# Mutating an antibody Fv against a Mor transcription activator domain-containing protein

The target, a Mor transcription activator domain-containing protein: MDLKMSDLPPQFENIAMRVGIDITKVLFEEFGGTSVYFPTEKMIYKEARDRDIIEEFNGFNVKELASKYRMSESYVRAIIRKNK

The starting Fv: VH: EVQLVESGGGLVQPGGSLRLSCAASGFTFSDYAMNWVRQAPGKGLEWVGEIENEIPDYTTHYAESVKGRFTISRDDSKNSLYLQMNSLKTEDTAVYYCARLDDNLDSSGNAKLGLDPWGQGTTVTVSS VL: DIVMTQTPLSLSVTPGQPASISCKSSQSVTRKYGETELNWVLQKPGQSPQRLIYEGSNRDSGVPDRFSGSGSGTDFTLKISRVEAEDVGVYYCMQTWDGKTFGQGTKLEIK

The site is largely helical and rich in positive charge. The heavy chain faces target R77, A78, R81 and K82, the light chain faces target Y45, K46, R49 and R70 to S72, and both reach target Y75. Numbering is sequential along each chain and follows no antibody scheme. All structures and binding effects here are computed, not measured.

## 1. Heavy-chain P56F

If P56F is made, binding is likely to be better. The CDR-H2 proline has no lasting contact, whereas phenylalanine lies against target F57, R77 and I80, and neighbouring binder residues pick up target R81. Covering this partly hydrophobic patch probably explains the gain. This mutant becomes the running best.

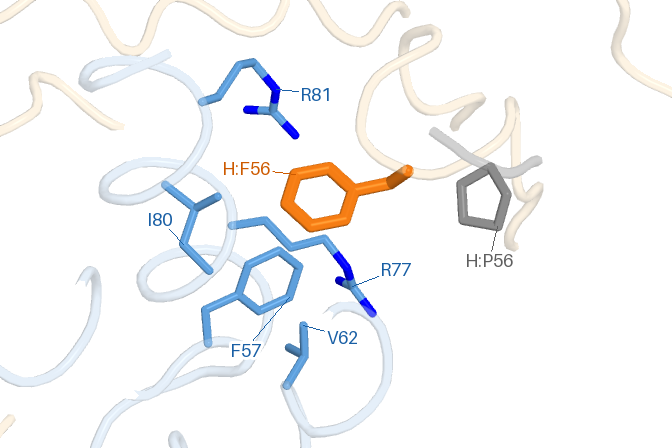
Heavy-chain P56F, with the old side chain gray, the new one orange, and target F57, V62, R77, I80 and R81 blue. The close-ups each come from a single predicted structure, whose polar contacts are dashed; the description keeps to bonds found in a majority of the models.

## 2. Heavy-chain A111M + light-chain W97F

The binder is changed by A111M + W97F, and the prediction is impaired binding. In CDR-H3, methionine reaches beyond target Y75 to A78, I79 and K82, but alanine's backbone hydrogen bond to Y75 disappears. In CDR-L3, phenylalanine keeps target S72 and loses M71. Heavy-chain D103 also loses its salt bridge to target K82. Neither mutation can be blamed alone, and both are dropped.

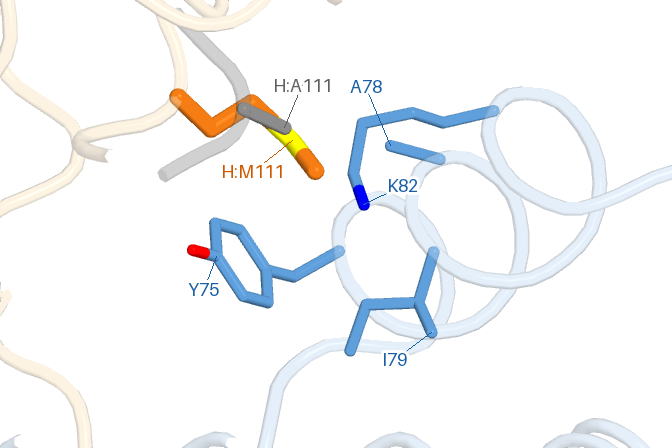
Heavy-chain A111M beside target Y75, A78, I79 and K82.

## 3. Heavy-chain A33Y + light-chain Y33F

Once A33Y + Y33F is introduced, the modelled interaction weakens. The new CDR-H1 tyrosine hydrogen-bonds to target R77, while the CDR-L1 ring keeps target Y45, K46 and R49 without its hydroxyl. However, CDR-H2 loses contacts with target I80 and R81, so the tyrosine may be crowding that loop. The pair is set aside.

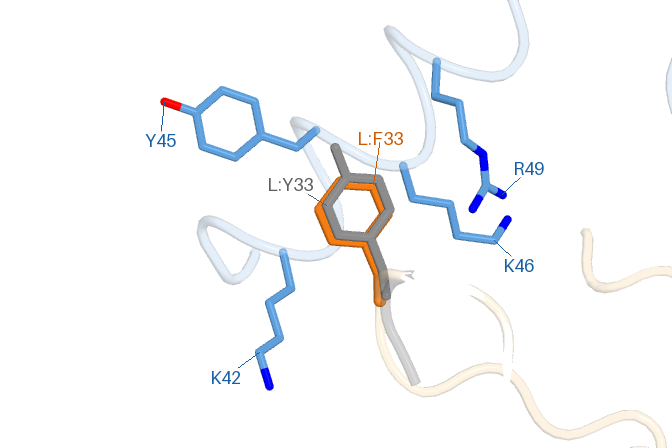
Light-chain Y33F beside target K42, Y45, K46 and R49.

## 4. Heavy-chain A111I + light-chain K32A

With A111I + K32A in place, the Fv is predicted to bind better. Isoleucine gives up the backbone hydrogen bond to target Y75 but covers Y75, A78, I79 and K82. Methionine reaches the same residues, so any advantage may lie in isoleucine's stiffer, branched shape. K32A preserves a backbone hydrogen bond with target R70 while removing a positive charge near it, which could also help. This becomes the running best.

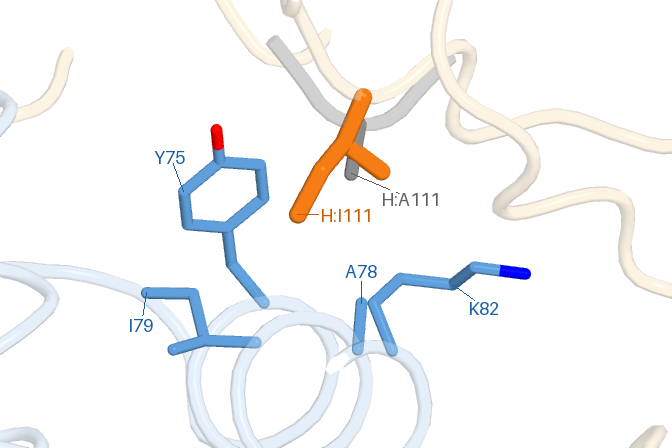
Heavy-chain A111I beside target Y75, A78, I79 and K82.

## 5. Heavy-chain N53W + F56I

N53W + F56I seems to hurt predicted binding. Tryptophan adds contact with target R77 and R81, but where phenylalanine spans target F57, V62, R77, I80 and R81, isoleucine reaches only R77. Losing the ring's coverage is a likely cause, though heavy-chain E52 also loses its salt bridge to target R81. Neither mutation is kept.

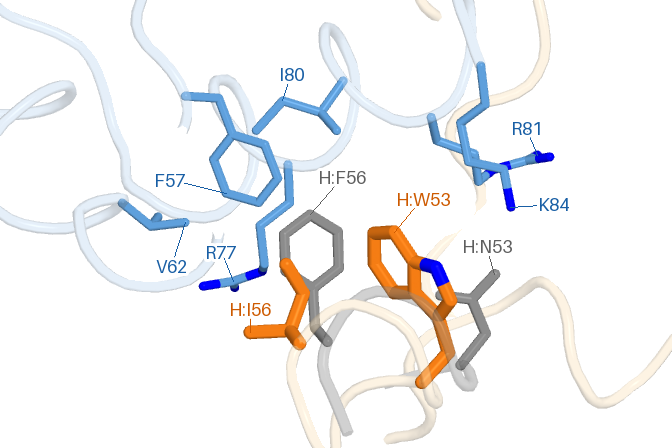
Heavy-chain N53W + F56I with target F57, V62, R77, I80, R81 and K84.

## 6. Light-chain E37L

If E37L is made, binding is expected to be far poorer. The CDR-L1 glutamate hydrogen-bonds to target S72, including its backbone. Leucine rests against target Y75 instead, and its side chain cannot accept hydrogen bonds. The glutamate appears to be a polar anchor that hydrophobic contact cannot replace, and it stays.

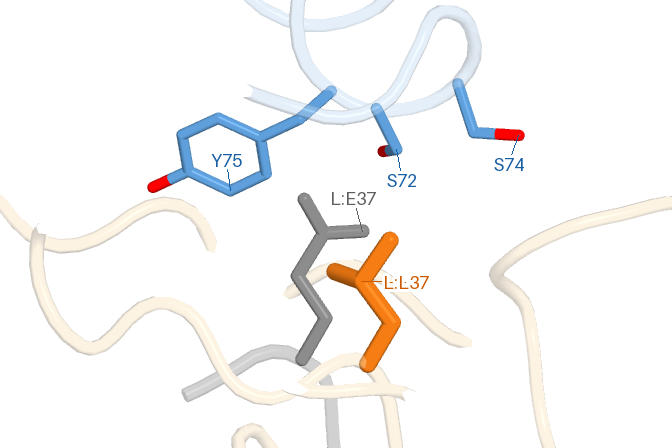
Light-chain E37L beside target S72, S74 and Y75.

## 7. Heavy-chain L101S + I111K

The binder takes L101S + I111K, and computed binding suffers. Serine removes leucine's marginal contact with target S74 and R81. Lysine still covers target Y75, A78 and I79 but no longer K82, perhaps because the two positive charges repel. Either CDR-H3 mutation could be responsible, and the running best stands.

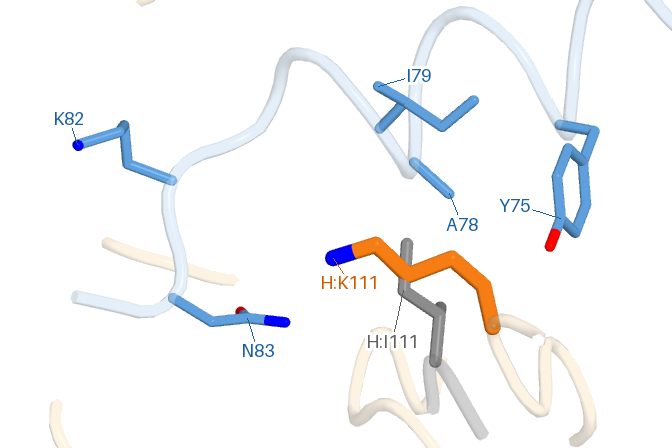
Heavy-chain I111K with target Y75, A78, I79, K82 and N83.

## 8. Light-chain W97Q

Once W97Q is introduced, the predicted interaction holds about steady. Glutamine keeps tryptophan's contact with target S72 and loses M71, suggesting that a large aromatic ring is dispensable here. The mutation is not carried forward.

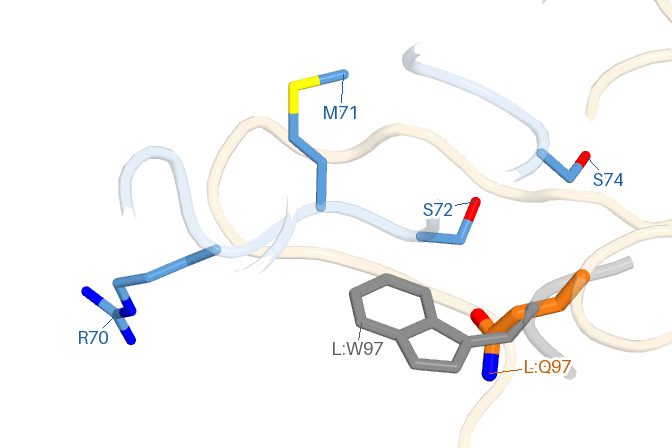
Light-chain W97Q beside target R70, M71, S72 and S74.

## 9. Heavy-chain N110Q

With N110Q in place, the Fv is expected to bind about the same. The CDR-H3 asparagine hydrogen-bonds to target K46, and the longer glutamine reaches target Y75 as well. The extra bond may only repay the cost of displacing water and ordering the side chain. Asparagine stays.

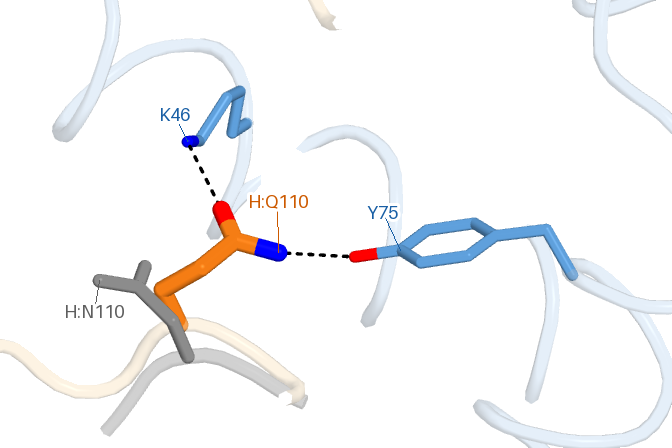
Heavy-chain N110Q beside target K46 and Y75.

## 10. Heavy-chain E52D + light-chain R31L

E52D + R31L seems to help predicted binding. The shorter CDR-H2 aspartate preserves the salt bridges to target R77 and R81. In CDR-L1, leucine keeps arginine's contacts with target M71 and Y75 without holding a positive charge near target R49. Relief of that repulsion is a reasonable explanation, although neither mutation is tested alone. The pair joins the running best.

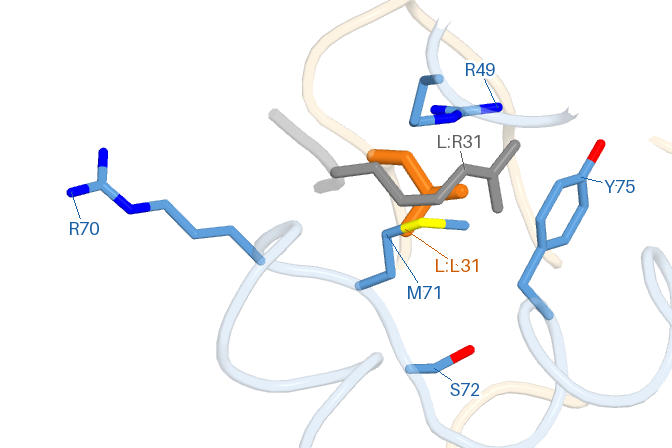
Light-chain R31L with target R49, R70, M71, S72 and Y75.

## 11. Heavy-chain L105G

If L105G is made, binding is likely to be comparable. The CDR-H3 leucine leans on target K82, which glycine only grazes, while heavy-chain D103 gains contact with target A78. The leucine's contact seems to be worth little, but the running best is unchanged.

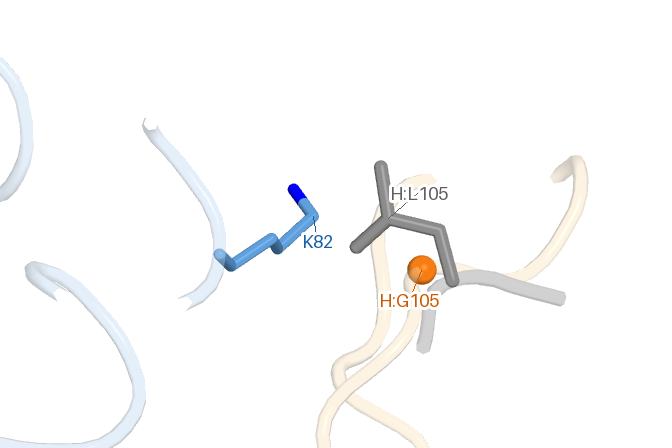
Heavy-chain L105G beside target K82.

## 12. Light-chain E37N + W97F

The binder is changed by E37N + W97F, and weaker binding is predicted. Glutamate hydrogen-bonds to target S72 and S74 and touches Y75, whereas the shorter, neutral asparagine merely brushes S72 and Y75. Phenylalanine keeps tryptophan's contact with target S72, so the lost hydrogen bonds are the likelier cause. Both mutations are dropped.

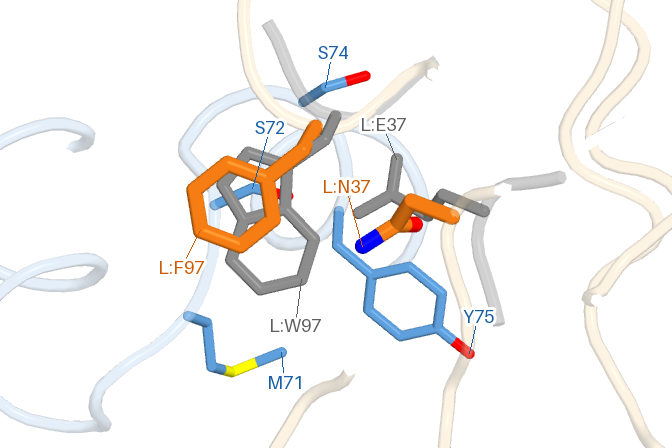
Light-chain E37N + W97F with target M71, S72, S74 and Y75.

## 13. Heavy-chain N104D + light-chain W97F

Once N104D + W97F is introduced, modelled binding is essentially unaltered. The CDR-H3 asparagine has no stable partner, while aspartate forms a salt bridge with target K82. Phenylalanine again holds target S72. Unless the effects cancel, both are nearly neutral, which points toward A111M and E37N as the liabilities in mutants 2 and 12. The pair is not kept.

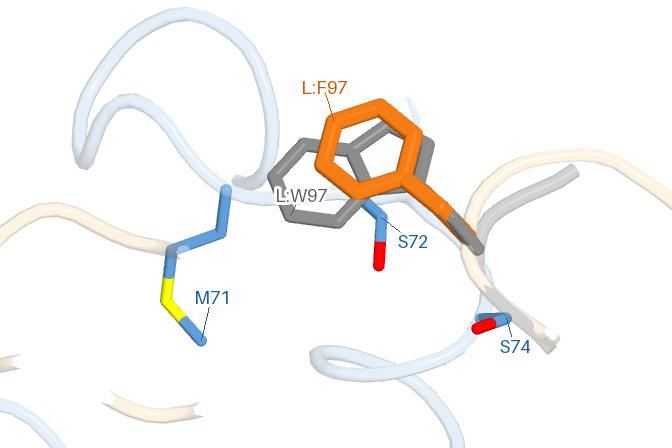
Light-chain W97F beside target M71, S72 and S74.

## 14. Heavy-chain L105E + light-chain L31S

With L105E + L31S in place, predicted binding is much the same. Glutamate keeps leucine's contact with target K82 and adds a salt bridge, while serine holds target M71 but loses Y75. A gain may offset a loss, or simply being uncharged may be what matters at light-chain position 31. The running best stands.

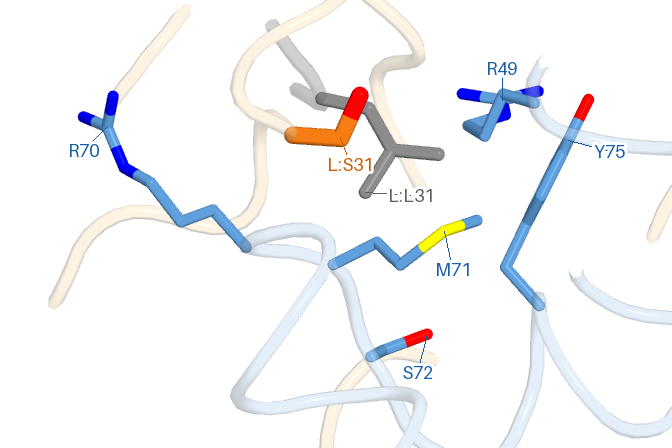
Light-chain L31S with target R49, R70, M71, S72 and Y75.

## 15. Heavy-chain D57V + light-chain E37G

D57V + E37G appears to hurt computed binding. Neither residue at heavy-chain position 57 makes a lasting target contact. Glycine, however, removes the hydrogen bonds to target S72 and S74, and heavy-chain L113 comes away from target Y75 and A78. The missing glutamate is again the main suspect, and both mutations are discarded.

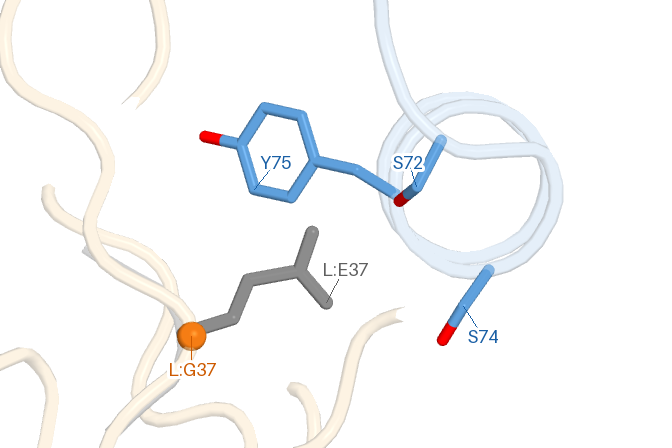
Light-chain E37G beside target S72, S74 and Y75.

## 16. Heavy-chain N53D

If N53D is made, binding is expected to be poorer. The CDR-H2 asparagine rests against target R81, and aspartate turns that contact into a salt bridge, which does not explain the decline. An acid next to heavy-chain D52 may crowd negative charge, and light-chain E37 also loses its hydrogen bond to target S74. Asparagine stays.

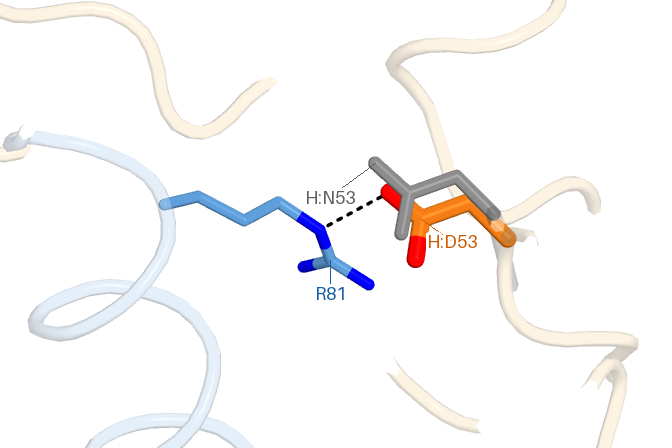
Heavy-chain N53D beside target R81.

## The overall best and what the target wants

The best design is mutant 10, carrying heavy-chain E52D + P56F + A111I and light-chain R31L + K32A. It is predicted to bind far better than the start, with moderate confidence in the modelled interface.

Its sequence: VH: EVQLVESGGGLVQPGGSLRLSCAASGFTFSDYAMNWVRQAPGKGLEWVGEIDNEIFDYTTHYAESVKGRFTISRDDSKNSLYLQMNSLKTEDTAVYYCARLDDNLDSSGNIKLGLDPWGQGTTVTVSS VL: DIVMTQTPLSLSVTPGQPASISCKSSQSVTLAYGETELNWVLQKPGQSPQRLIYEGSNRDSGVPDRFSGSGSGTDFTLKISRVEAEDVGVYYCMQTWDGKTFGQGTKLEIK

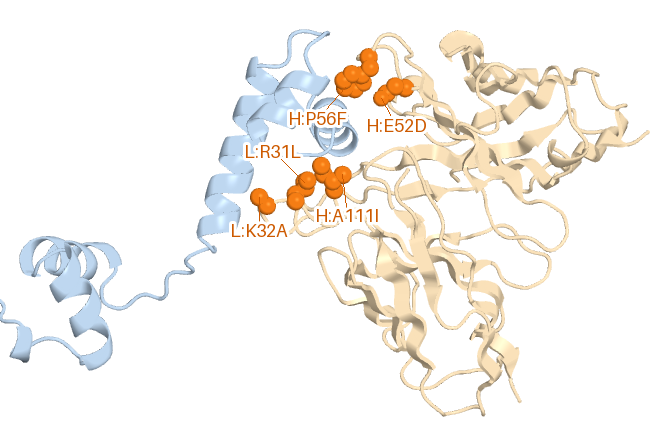
The final complex, with the target pale blue, the binder pale orange, and side chains that differ from the start as orange spheres.

The predictions most clearly favor phenylalanine at heavy-chain position 56, covering target F57, V62 and I80, and glutamate at light-chain position 37, hydrogen-bonding to target S72 and S74. Paired mutations also support isoleucine at heavy-chain position 111, against the target helix from Y75 to K82, and uncharged residues at light-chain positions 31 and 32. Acids at heavy-chain positions 52 and 103 and light-chain position 35 pair with target arginines in the final model, though their removal is untested.

The predictions argue against replacing light-chain E37 and, less directly, against positive charge near target R49 or K82 and extra bulk at heavy-chain position 33. Light-chain position 97 and heavy-chain positions 104, 105 and 110 look tolerant. Even on this basic surface, mutants that add an acid to form another salt bridge show no predicted gain, so the better bet is to preserve the existing polar contacts and fit hydrophobic side chains around them.